Researcher: How does a small helical protein hold on to a surface where exposed aromatic rings lie beside a cluster of arginines and acidic side chains? That is the problem posed by this site on a Nocardioides protein of the nucleotidyl transferase AbiEii/AbiGii toxin family.

The target sequence: MGATGFITALQEDVARTFFDLPESEGILLARGAALIALGAVERVTDDLDFFAARGEGSVPAAKAAFVARCRARGWETVIIWENDEFVRLSVIAADDKIEVDLGIDASLLLPPTATFLGPTIGLEENAGRKTLALFGRAAPRDFVDVFNLARRFGKPKLLELAAERDLGFDRGVFGQMVRMVNQINARQFPIDEESVPDLVTFFNEWSEELRGE

The starting 94-residue minibinder: MDEEFEEIFDYLMSAMVKFYEERLGEPPTFDEIDFLFDLLYDVLEEHFDVFKSLDEEEAVETVLDFNFFPRPQKKRLFRKFRKKDELEELEEEE

Modelled complex:
């Protein structure tokens, strides 16, 4: 379990503060921090992402309680953008800053779990959602996460998990999208630079495997 | 500059979320909001001079024609819109 080496003390404090709120009931840690806490990826993150299934949590209620509790702890919060079903904010403590997303999403297809940070979206569920993140935006961290998840679950399983969760998912388009790996500077990937050639090769091979689909 | 960027981002993002909801009949999910947020941020950052020169109504019309969006992301979004249209068409024929 190397997860504690990649989660800062502030991230842990913030997550535990969030999950101590009555208003956080039913809400789960998601995305990158979840993958790190589950031990599925070894990288740092600047983010904590909290997921509420539709009908099981309230973004405005959880946000209001969280902001109040942050203030009581001496942390500043800055709202970046929000509506009734999503908030992106920064939590600022001295010189440290964490970006926090809280949002409503479709019901889980697979059961949740727990980590040292709190209630957490399960690994397979996260794998499908992370594959969709790569499909949709192709950020450097998405490549790293999907690289690790594909080695764990296999390429066909990740594609299946993604397709089950998004009507817009298309294997051929995914294959085209992952060629974006060639447009990213090696230093942008949140992994050791010596690992980047293997990652690039992996996605170019996957793209070729999906050609014509 | 950063305050002007944030103001433009806010009304464009709100317009995109509204368009999505009108088109699909439901608000975007967490992953969909995150997708739209990052996509719009990149588009606005790259083309800020264009959007800065437009009033709010013009900027909203411009972003919603999706010509500034990279093709893979545009294809993903429109495929989802087409799937919704196909399902509604089948329901009406019943």
């Amino acid at each position: 379990m190397g997860a504690t080496g990649f989660i800062t003390a502030l991230q842990e404090d913030v997550a535990r503060t969030f999950f101590d709120l009555p208003e956080s009931e039913g809400i789960l840690l998601a995305r990158g921090a979840a993958l790190i806490a589950l031990g599925a990826v070894e990288r740092v993150t600047d983010d904590l992402d909290f997921f509420a299934a539709r009908g099981e949590g309230s973004v405005p209620a959880a946000k209001a309680a969280f902001v109040a509790r942050c203030r009581a702890r001496g942390w500043e919060t800055v709202i970046i953008w929000e509506n009734d079903e999503f908030v992106r904010l920064s939590v600022i403590a001295a010189d440290d800053k964490i970006e926090v997303d809280l949002g409503i999403d479709a019901s889980l297809l697979l059961p949740p779990t727990a980590t040292f940070l709190g209630p957490t979206i399960g690994l397979e569920e996260n794998a499908g959602r992370k594959t969709l993140a790569l499909f949709g935006r192709a950020a450097p961290r998405d490549f790293v996460d999907v690289f690790n998840l594909a080695r764990r679950f296999g390429k066909p399983k990740l594609l299946e998990l993604a397709a089950e969760r998004d009507l817009g998912f298309d294997r051929g388009v995914f294959g085209q999208m992952v060629r974006m790996v060639n447009q990213i500077n090696a230093r942008q990937f949140p992994i050791d630079e010596e690992s980047v050639p293997d990652l690039v090769t992996f996605f170019n091979e996957w793209s070729e495997e999906l050609r014509g689909e | 500059m950063d305050e002007e960027f944030e103001e433009i981002f806010d009304y464009l993002m709100s317009a995109m979320v509204k368009f999505y909801e009108e088109r699909l009949g439901e608000p975007p999910t967490f992953d969909e909001i995150d997708f739209l947020f990052d996509l719009l941020y990149d588009v606005l950052e790259e083309h800020f001079d264009v959007f800065k020169s437009l009033d709010e109504e013009e900027a909203v019309e411009t972003v919603l024609d999706f010509n500034f969006f990279p093709r893979p992301q545009k294809k993903r979004l429109f495929r989802k819109f087409r799937k919704k249209d196909e399902l509604e068409e089948l329901e009406e024929e019943e």

Modeller: All structures here are computed rather than measured, and every outcome comes from comparing predicted interfaces. At the start, binder helix 1 lies against the target's Trp81, and helix 2 meets its strands and arginines. Helix 4 reaches a separate patch around target Gly136 and Met177.

Researcher: The first design changes methionine 13 to phenylalanine in helix 1 and arginine 76 to isoleucine in helix 4. What happens?

Modeller: It ranks about the same, so the start remains the running best. Phe13 keeps methionine's contact with target Trp81. Ile76 gives up a salt bridge to target Asp166 but gains Met177, so nonpolar contact may offset the lost charge pair.

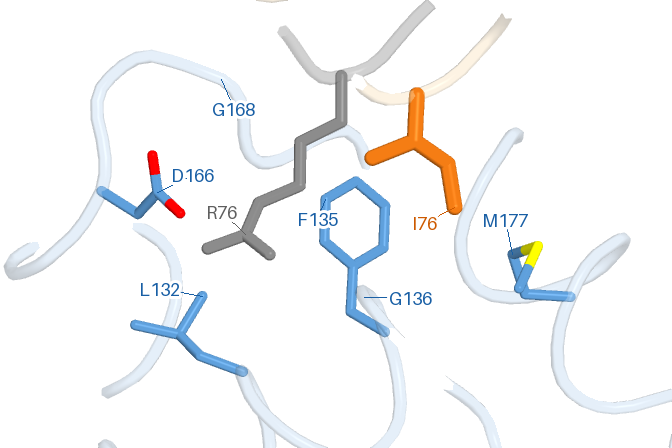
Arginine 76 to isoleucine near target Gly136, Asp166 and Met177, with the old side chain gray, the new one orange and target residues blue. In every panel, a dashed line is a polar contact in that particular model; the description keeps to bonds found in a majority of the models.

Researcher: What about proline 27 to glutamate, in a loop, with lysine 80 to arginine in helix 4?

Modeller: That ranks worse. Both original residues only graze the target. Glu27 now pairs with target Arg54, and Arg80 with target Asp166. However, Glu27 also sits near the target's Glu85, and repulsion or the loss of proline's rigidity may outweigh the new bridges.

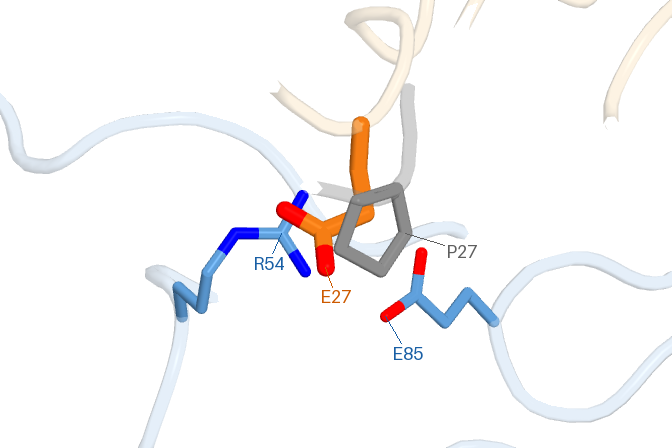
Proline 27 to glutamate beside target Arg54 and Glu85.

Researcher: In helix 2, aspartate 34 to tyrosine and phenylalanine 37 to histidine?

Modeller: The predicted effect is strongly negative, and the binder can no longer be placed reliably. Asp34 bridged to target Arg31, Arg88 and Arg137, while Phe37 lay against Ile80, Trp81 and Arg88. Removing a charge and making a hydrophobic contact more polar could each contribute.

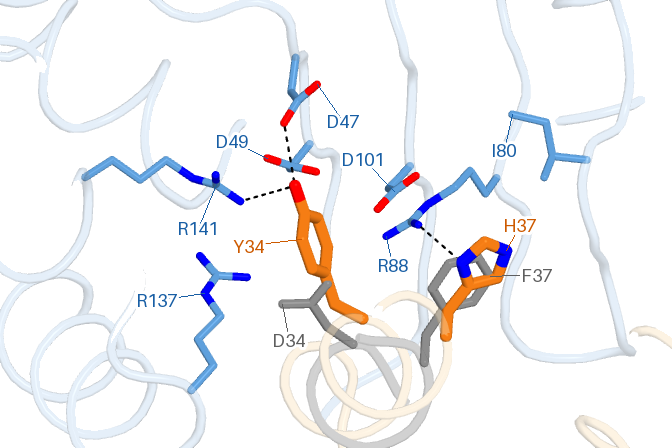
Aspartate 34 to tyrosine and phenylalanine 37 to histidine, with target Ile80, Arg88 and Arg137.

Researcher: And phenylalanine 9 to isoleucine, aspartate 34 to glutamate and lysine 80 to arginine?

Modeller: This design ranks worse. Ile9 loses a faint helix 1 contact with target Trp81, and Arg80 finds no lasting partner. Glu34 still pairs with target Arg31 and Arg137 but loses Arg88. Side-chain length may matter there as well as charge, though the change is not isolated.

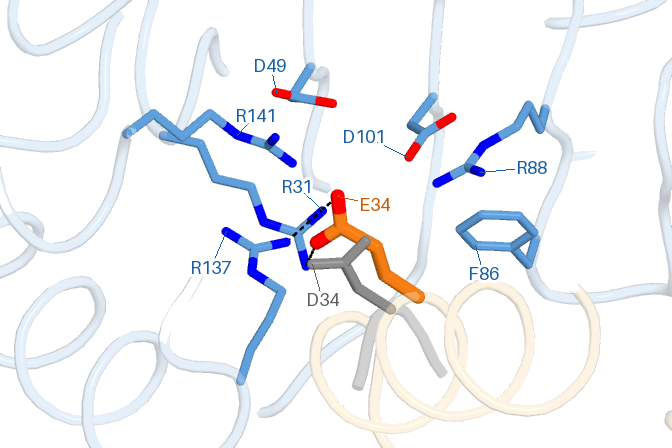
Aspartate 34 to glutamate among target Arg31, Arg88 and Arg137.

Researcher: How does methionine 13 to phenylalanine fare with arginine 76 to threonine?

Modeller: It ranks worse. Phe13 still touches target Trp81, but Thr76 loses arginine's contacts and replaces none. Only position 76 differs from the first design, which suggests that threonine is too small or polar to compensate as isoleucine does.

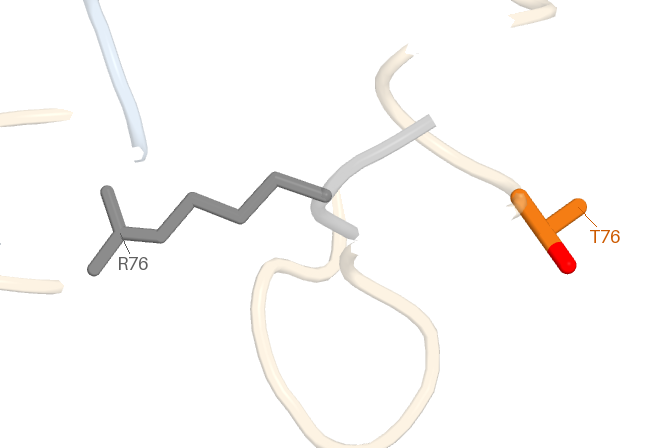
Arginine 76 to threonine, with the old binder laid onto the new pose and no target residue close enough to draw.

Researcher: Take methionine 13 to glutamate, aspartate 31 to glutamate and arginine 76 to glutamine.

Modeller: That ranks far worse, with no trustworthy placement. The changes put a charge where methionine met target Trp81, lengthen the helix 2 partner of target Arg31, and remove the charge facing target Asp166. Their effects cannot be separated.

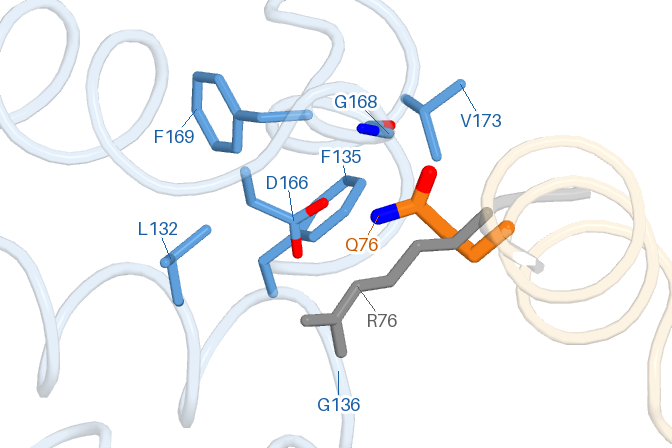
Arginine 76 to glutamine, laid onto the earlier pose near target Phe135, Gly136 and Asp166.

Researcher: What about methionine 13 to tyrosine, phenylalanine 35 to tryptophan in helix 2, and arginine 76 to isoleucine?

Modeller: The predicted effect is negative. Tyr13 stays against target Trp81, Trp35 expands a glancing contact to cover target Gly136 and Arg137, and Ile76 again trades the salt bridge for Met177. These contacts do not explain the decline.

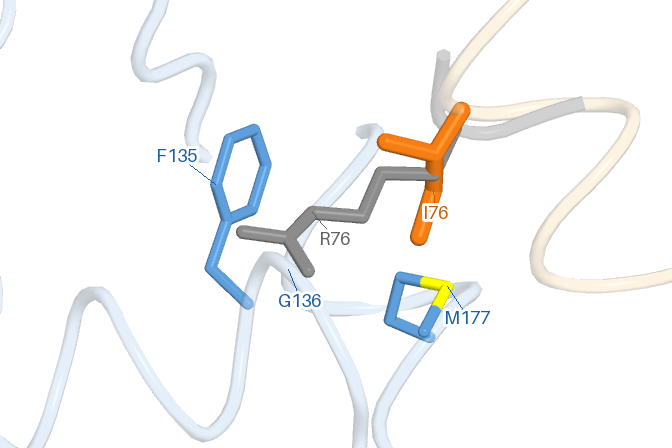
Arginine 76 to isoleucine near target Phe135, Gly136 and Met177, with the old binder laid onto the new pose.

Researcher: And aspartate 10 to glutamine in helix 1, with phenylalanine 37 to leucine?

Modeller: It ranks better and becomes the running best, so both changes carry forward. Asp10 hydrogen-bonded to target Trp81, whereas the longer, neutral Gln10 reaches the backbone of target Ile80. Leu37 keeps target Trp81 and Arg88 and exchanges Ile80 for Phe86. An aliphatic side chain may fit more easily between those rings, but either change could be responsible.

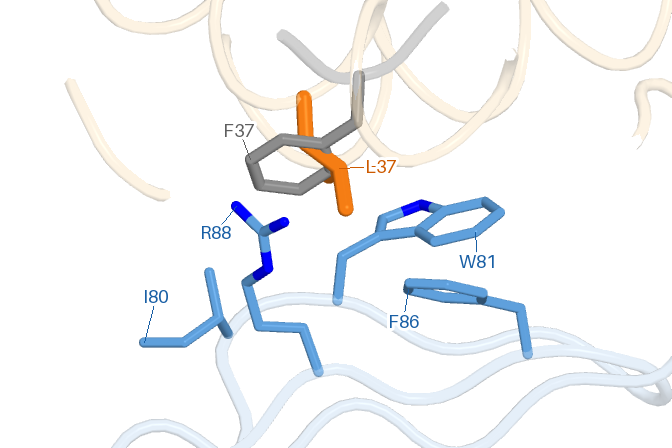
Phenylalanine 37 to leucine among target Ile80, Trp81, Phe86 and Arg88.

Researcher: What follows from aspartate 34 to phenylalanine and aspartate 38 to tryptophan, both in helix 2?

Modeller: The design ranks far worse, and its position on the target becomes uncertain. Asp34 paired with the target's arginine cluster, and Asp38 with its Arg88. Bulky neutral rings cannot form those salt bridges, which is a likely cause.

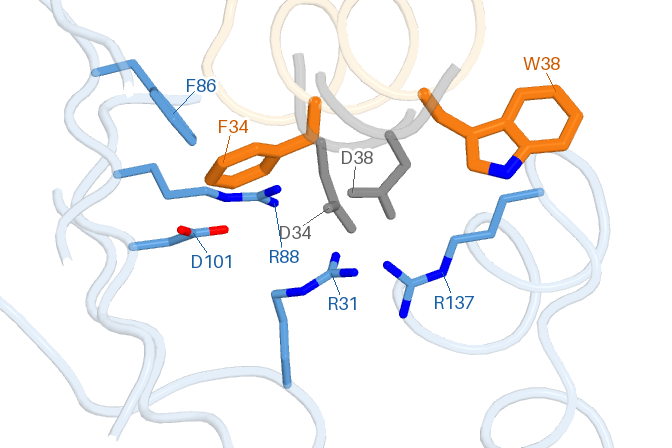
Aspartate 34 to phenylalanine and aspartate 38 to tryptophan, laid onto the earlier pose near target Arg31, Arg88 and Arg137.

Researcher: Consider glutamate 6 to aspartate in helix 1, phenylalanine 30 to methionine in helix 2, and glutamate 92 to lysine in helix 5.

Modeller: The predicted effect is positive, and all of these enter the running best. Positions 6 and 92 have no persistent target contact before or after. Met30 loses target Phe50 and Asp101 but keeps Arg31, Phe51, Phe86, Gly103 and the backbone hydrogen bond to Asp105. Its flexibility may suit this hollow, although the distant changes could also contribute.

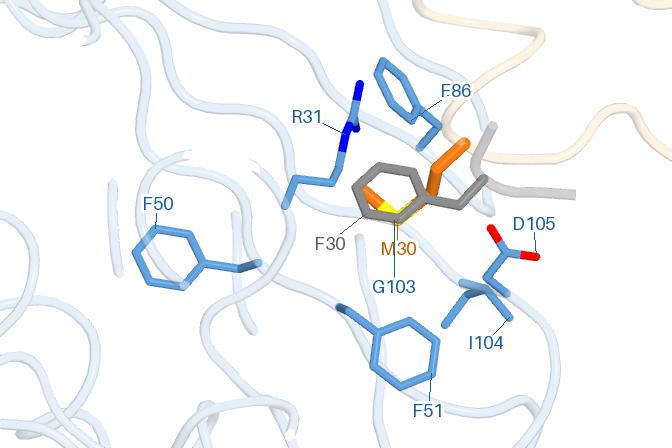
Phenylalanine 30 to methionine beside target Phe51, Phe86, Gly103 and Asp105.

Researcher: What about methionine 13 to leucine, with isoleucine 33 to leucine in helix 2?

Modeller: That ranks far worse. Leu13 still meets target Trp81, and Leu33 still meets Trp81 and Phe86, while binder Asp34 loses its bridge to target Arg31. Altered branching may disturb the fit, but the contacts hardly account for so large a drop.

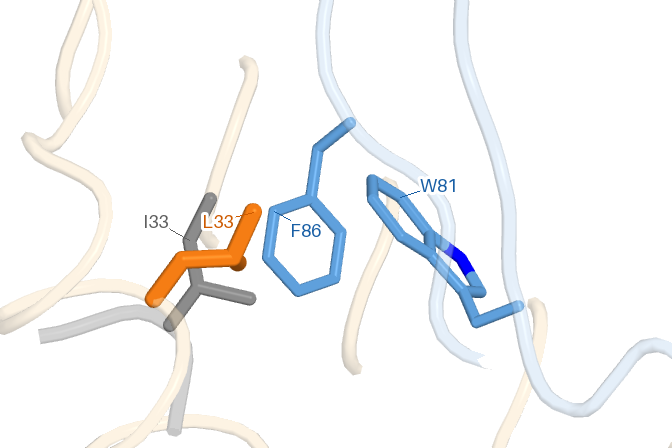
Isoleucine 33 to leucine against target Trp81 and Phe86.

Researcher: And aspartate 6 to methionine with lysine 80 to methionine?

Modeller: It ranks better, and the running best takes both. Met6 rests against target Ile80, where aspartate made no lasting contact, and binder Gln10 gains a hydrogen bond to the backbone of target Ile79 and contact with Trp81. Binder position 80 stays clear of the target, and helix 4 sheds some contacts. Better coverage of the target strand plausibly explains the gain, though Met6 is not tested alone.

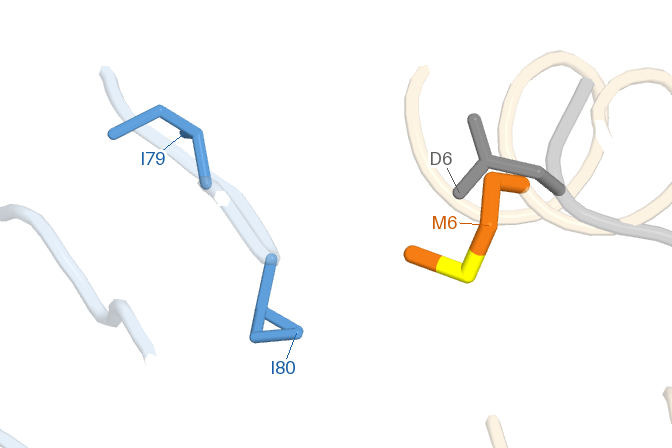
Aspartate 6 to methionine near target Ile79 and Ile80.

Researcher: How about valine 17 to isoleucine in helix 1, proline 27 to tyrosine and phenylalanine 35 to glutamine?

Modeller: The predicted effect is negative. Ile17 and Gln35 keep their predecessors' contacts with target Trp81 and Arg137, respectively, and Tyr27 adds a hydrogen bond to target Asn83. But the binder shifts, losing backbone bonds from its Gln10 to target Ile79 and from its Arg76 to target Arg137. Those losses may outweigh the new bond.

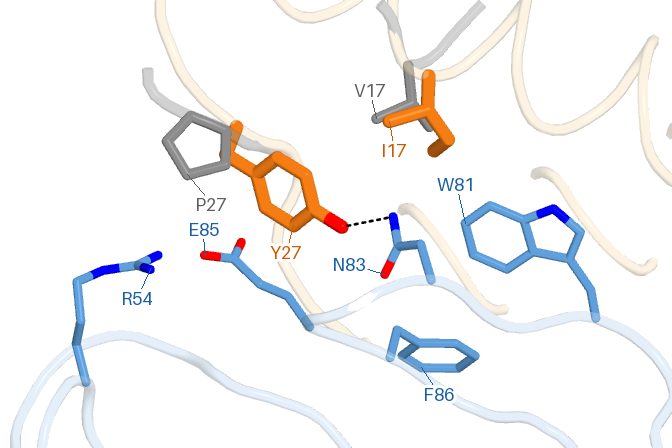
Proline 27 to tyrosine and valine 17 to isoleucine, with target Trp81, Asn83 and Glu85.

Researcher: In helix 3, glutamate 58 to lysine and leucine 64 to glutamate?

Modeller: This ranks worse. Neither position holds a target contact before or after, yet the pose moves, and binder Arg79 gains a bridge to target Asp166. Replacing leucine with a charge might unsettle the binder's fold, but the contacts give no explanation.

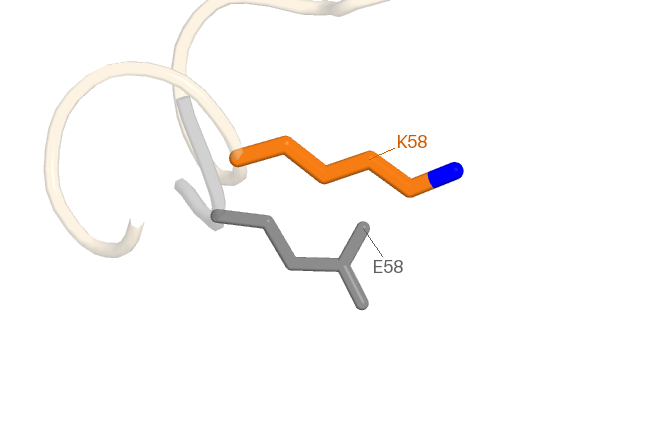
Glutamate 58 to lysine, with the old binder laid onto the new pose and no target residue close enough to draw.

Researcher: What of isoleucine 33 to phenylalanine, leucine 37 to alanine and arginine 76 to histidine?

Modeller: The predicted effect is negative. Phe33 adds contact with target Glu85, but little Ala37 loses target Trp81 and Phe86. His76 bonds to the backbone of target Gly136 instead of Arg137 and loses Met177. The thinner packing may cost more than is gained, even with a new bridge from binder Asp38 to target Arg141.

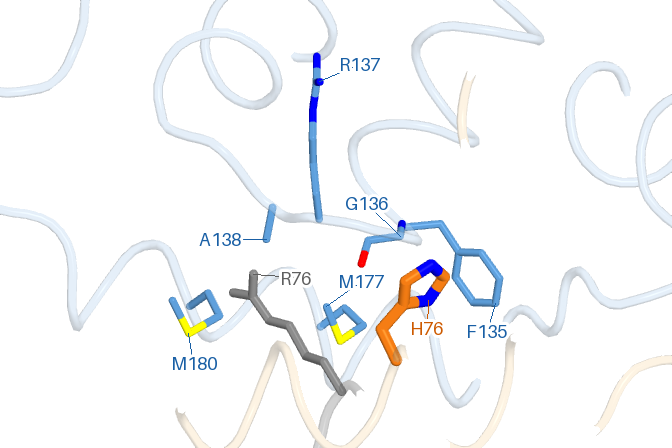
Arginine 76 to histidine near target Gly136, Arg137 and Met177.

Researcher: And valine 17 to phenylalanine with isoleucine 33 to phenylalanine?

Modeller: It ranks worse. Phe17 keeps target Trp81, but Phe33 loses it and retains only Phe86. Hydrogen bonds from binder Gln10 to target Ile79 and binder Ser14 to target Trp81 disappear too, suggesting that the larger rings crowd this region.

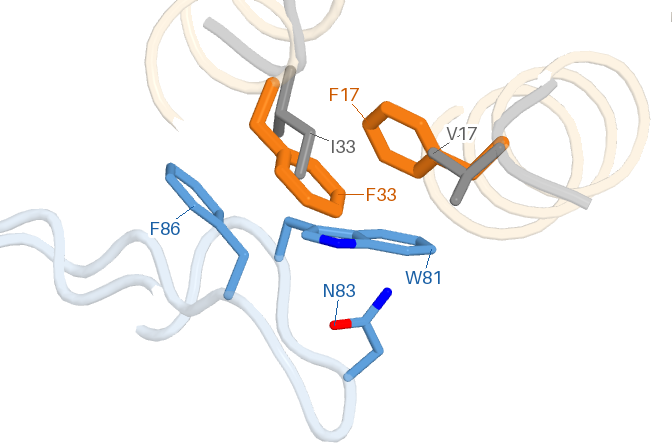
Isoleucine 33 to phenylalanine and valine 17 to phenylalanine around target Trp81 and Phe86.

Researcher: Which design is best overall?

Modeller: The one carrying Met6, Gln10, Met30, Leu37, Met80 and Lys92. It ranks far better than the start, and its interface is predicted with confidence.

Its sequence: MDEEFMEIFQYLMSAMVKFYEERLGEPPTMDEIDFLLDLLYDVLEEHFDVFKSLDEEEAVETVLDFNFFPRPQKKRLFRMFRKKDELEELEKEE

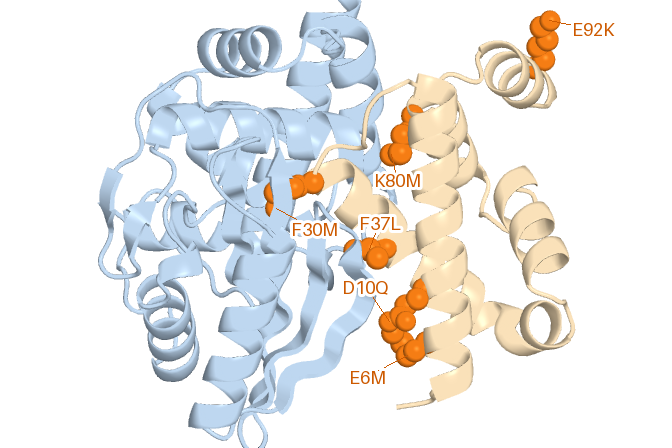
The whole final complex, with the target pale blue, the binder pale orange and side chains that differ from the start as orange spheres.

Researcher: So what does this target want from a binder?

Modeller: The predictions favor a closely fitted hydrophobic surround for target Trp81 and Phe86, supplied by binder Met13, Val17, Ile33 and Leu37, with Ser14 hydrogen-bonding to the tryptophan. Beside it, they favor a nonpolar residue at binder position 6 against target Ile80, and a glutamine at 10 to reach the strand's backbone. Flexible Met30 suits the hollow by target Phe51 and Phe86.

The target's Arg31, Arg88, Arg137 and Arg141 appear to want short acidic partners, supplied by binder Asp31, Asp34 and Asp38. At binder position 76, arginine reaches target Arg137's backbone and Met177, while isoleucine is tolerated in one combination.

The predictions argue against aromatic replacements for Asp34 and Asp38, extra bulk or altered branching at 17 and 33, alanine at 37, and small polar residues at 76. New contacts from loop position 27 bring no predicted benefit in the designs tried. Because the changes come in groups, these preferences remain inferences about predicted binding.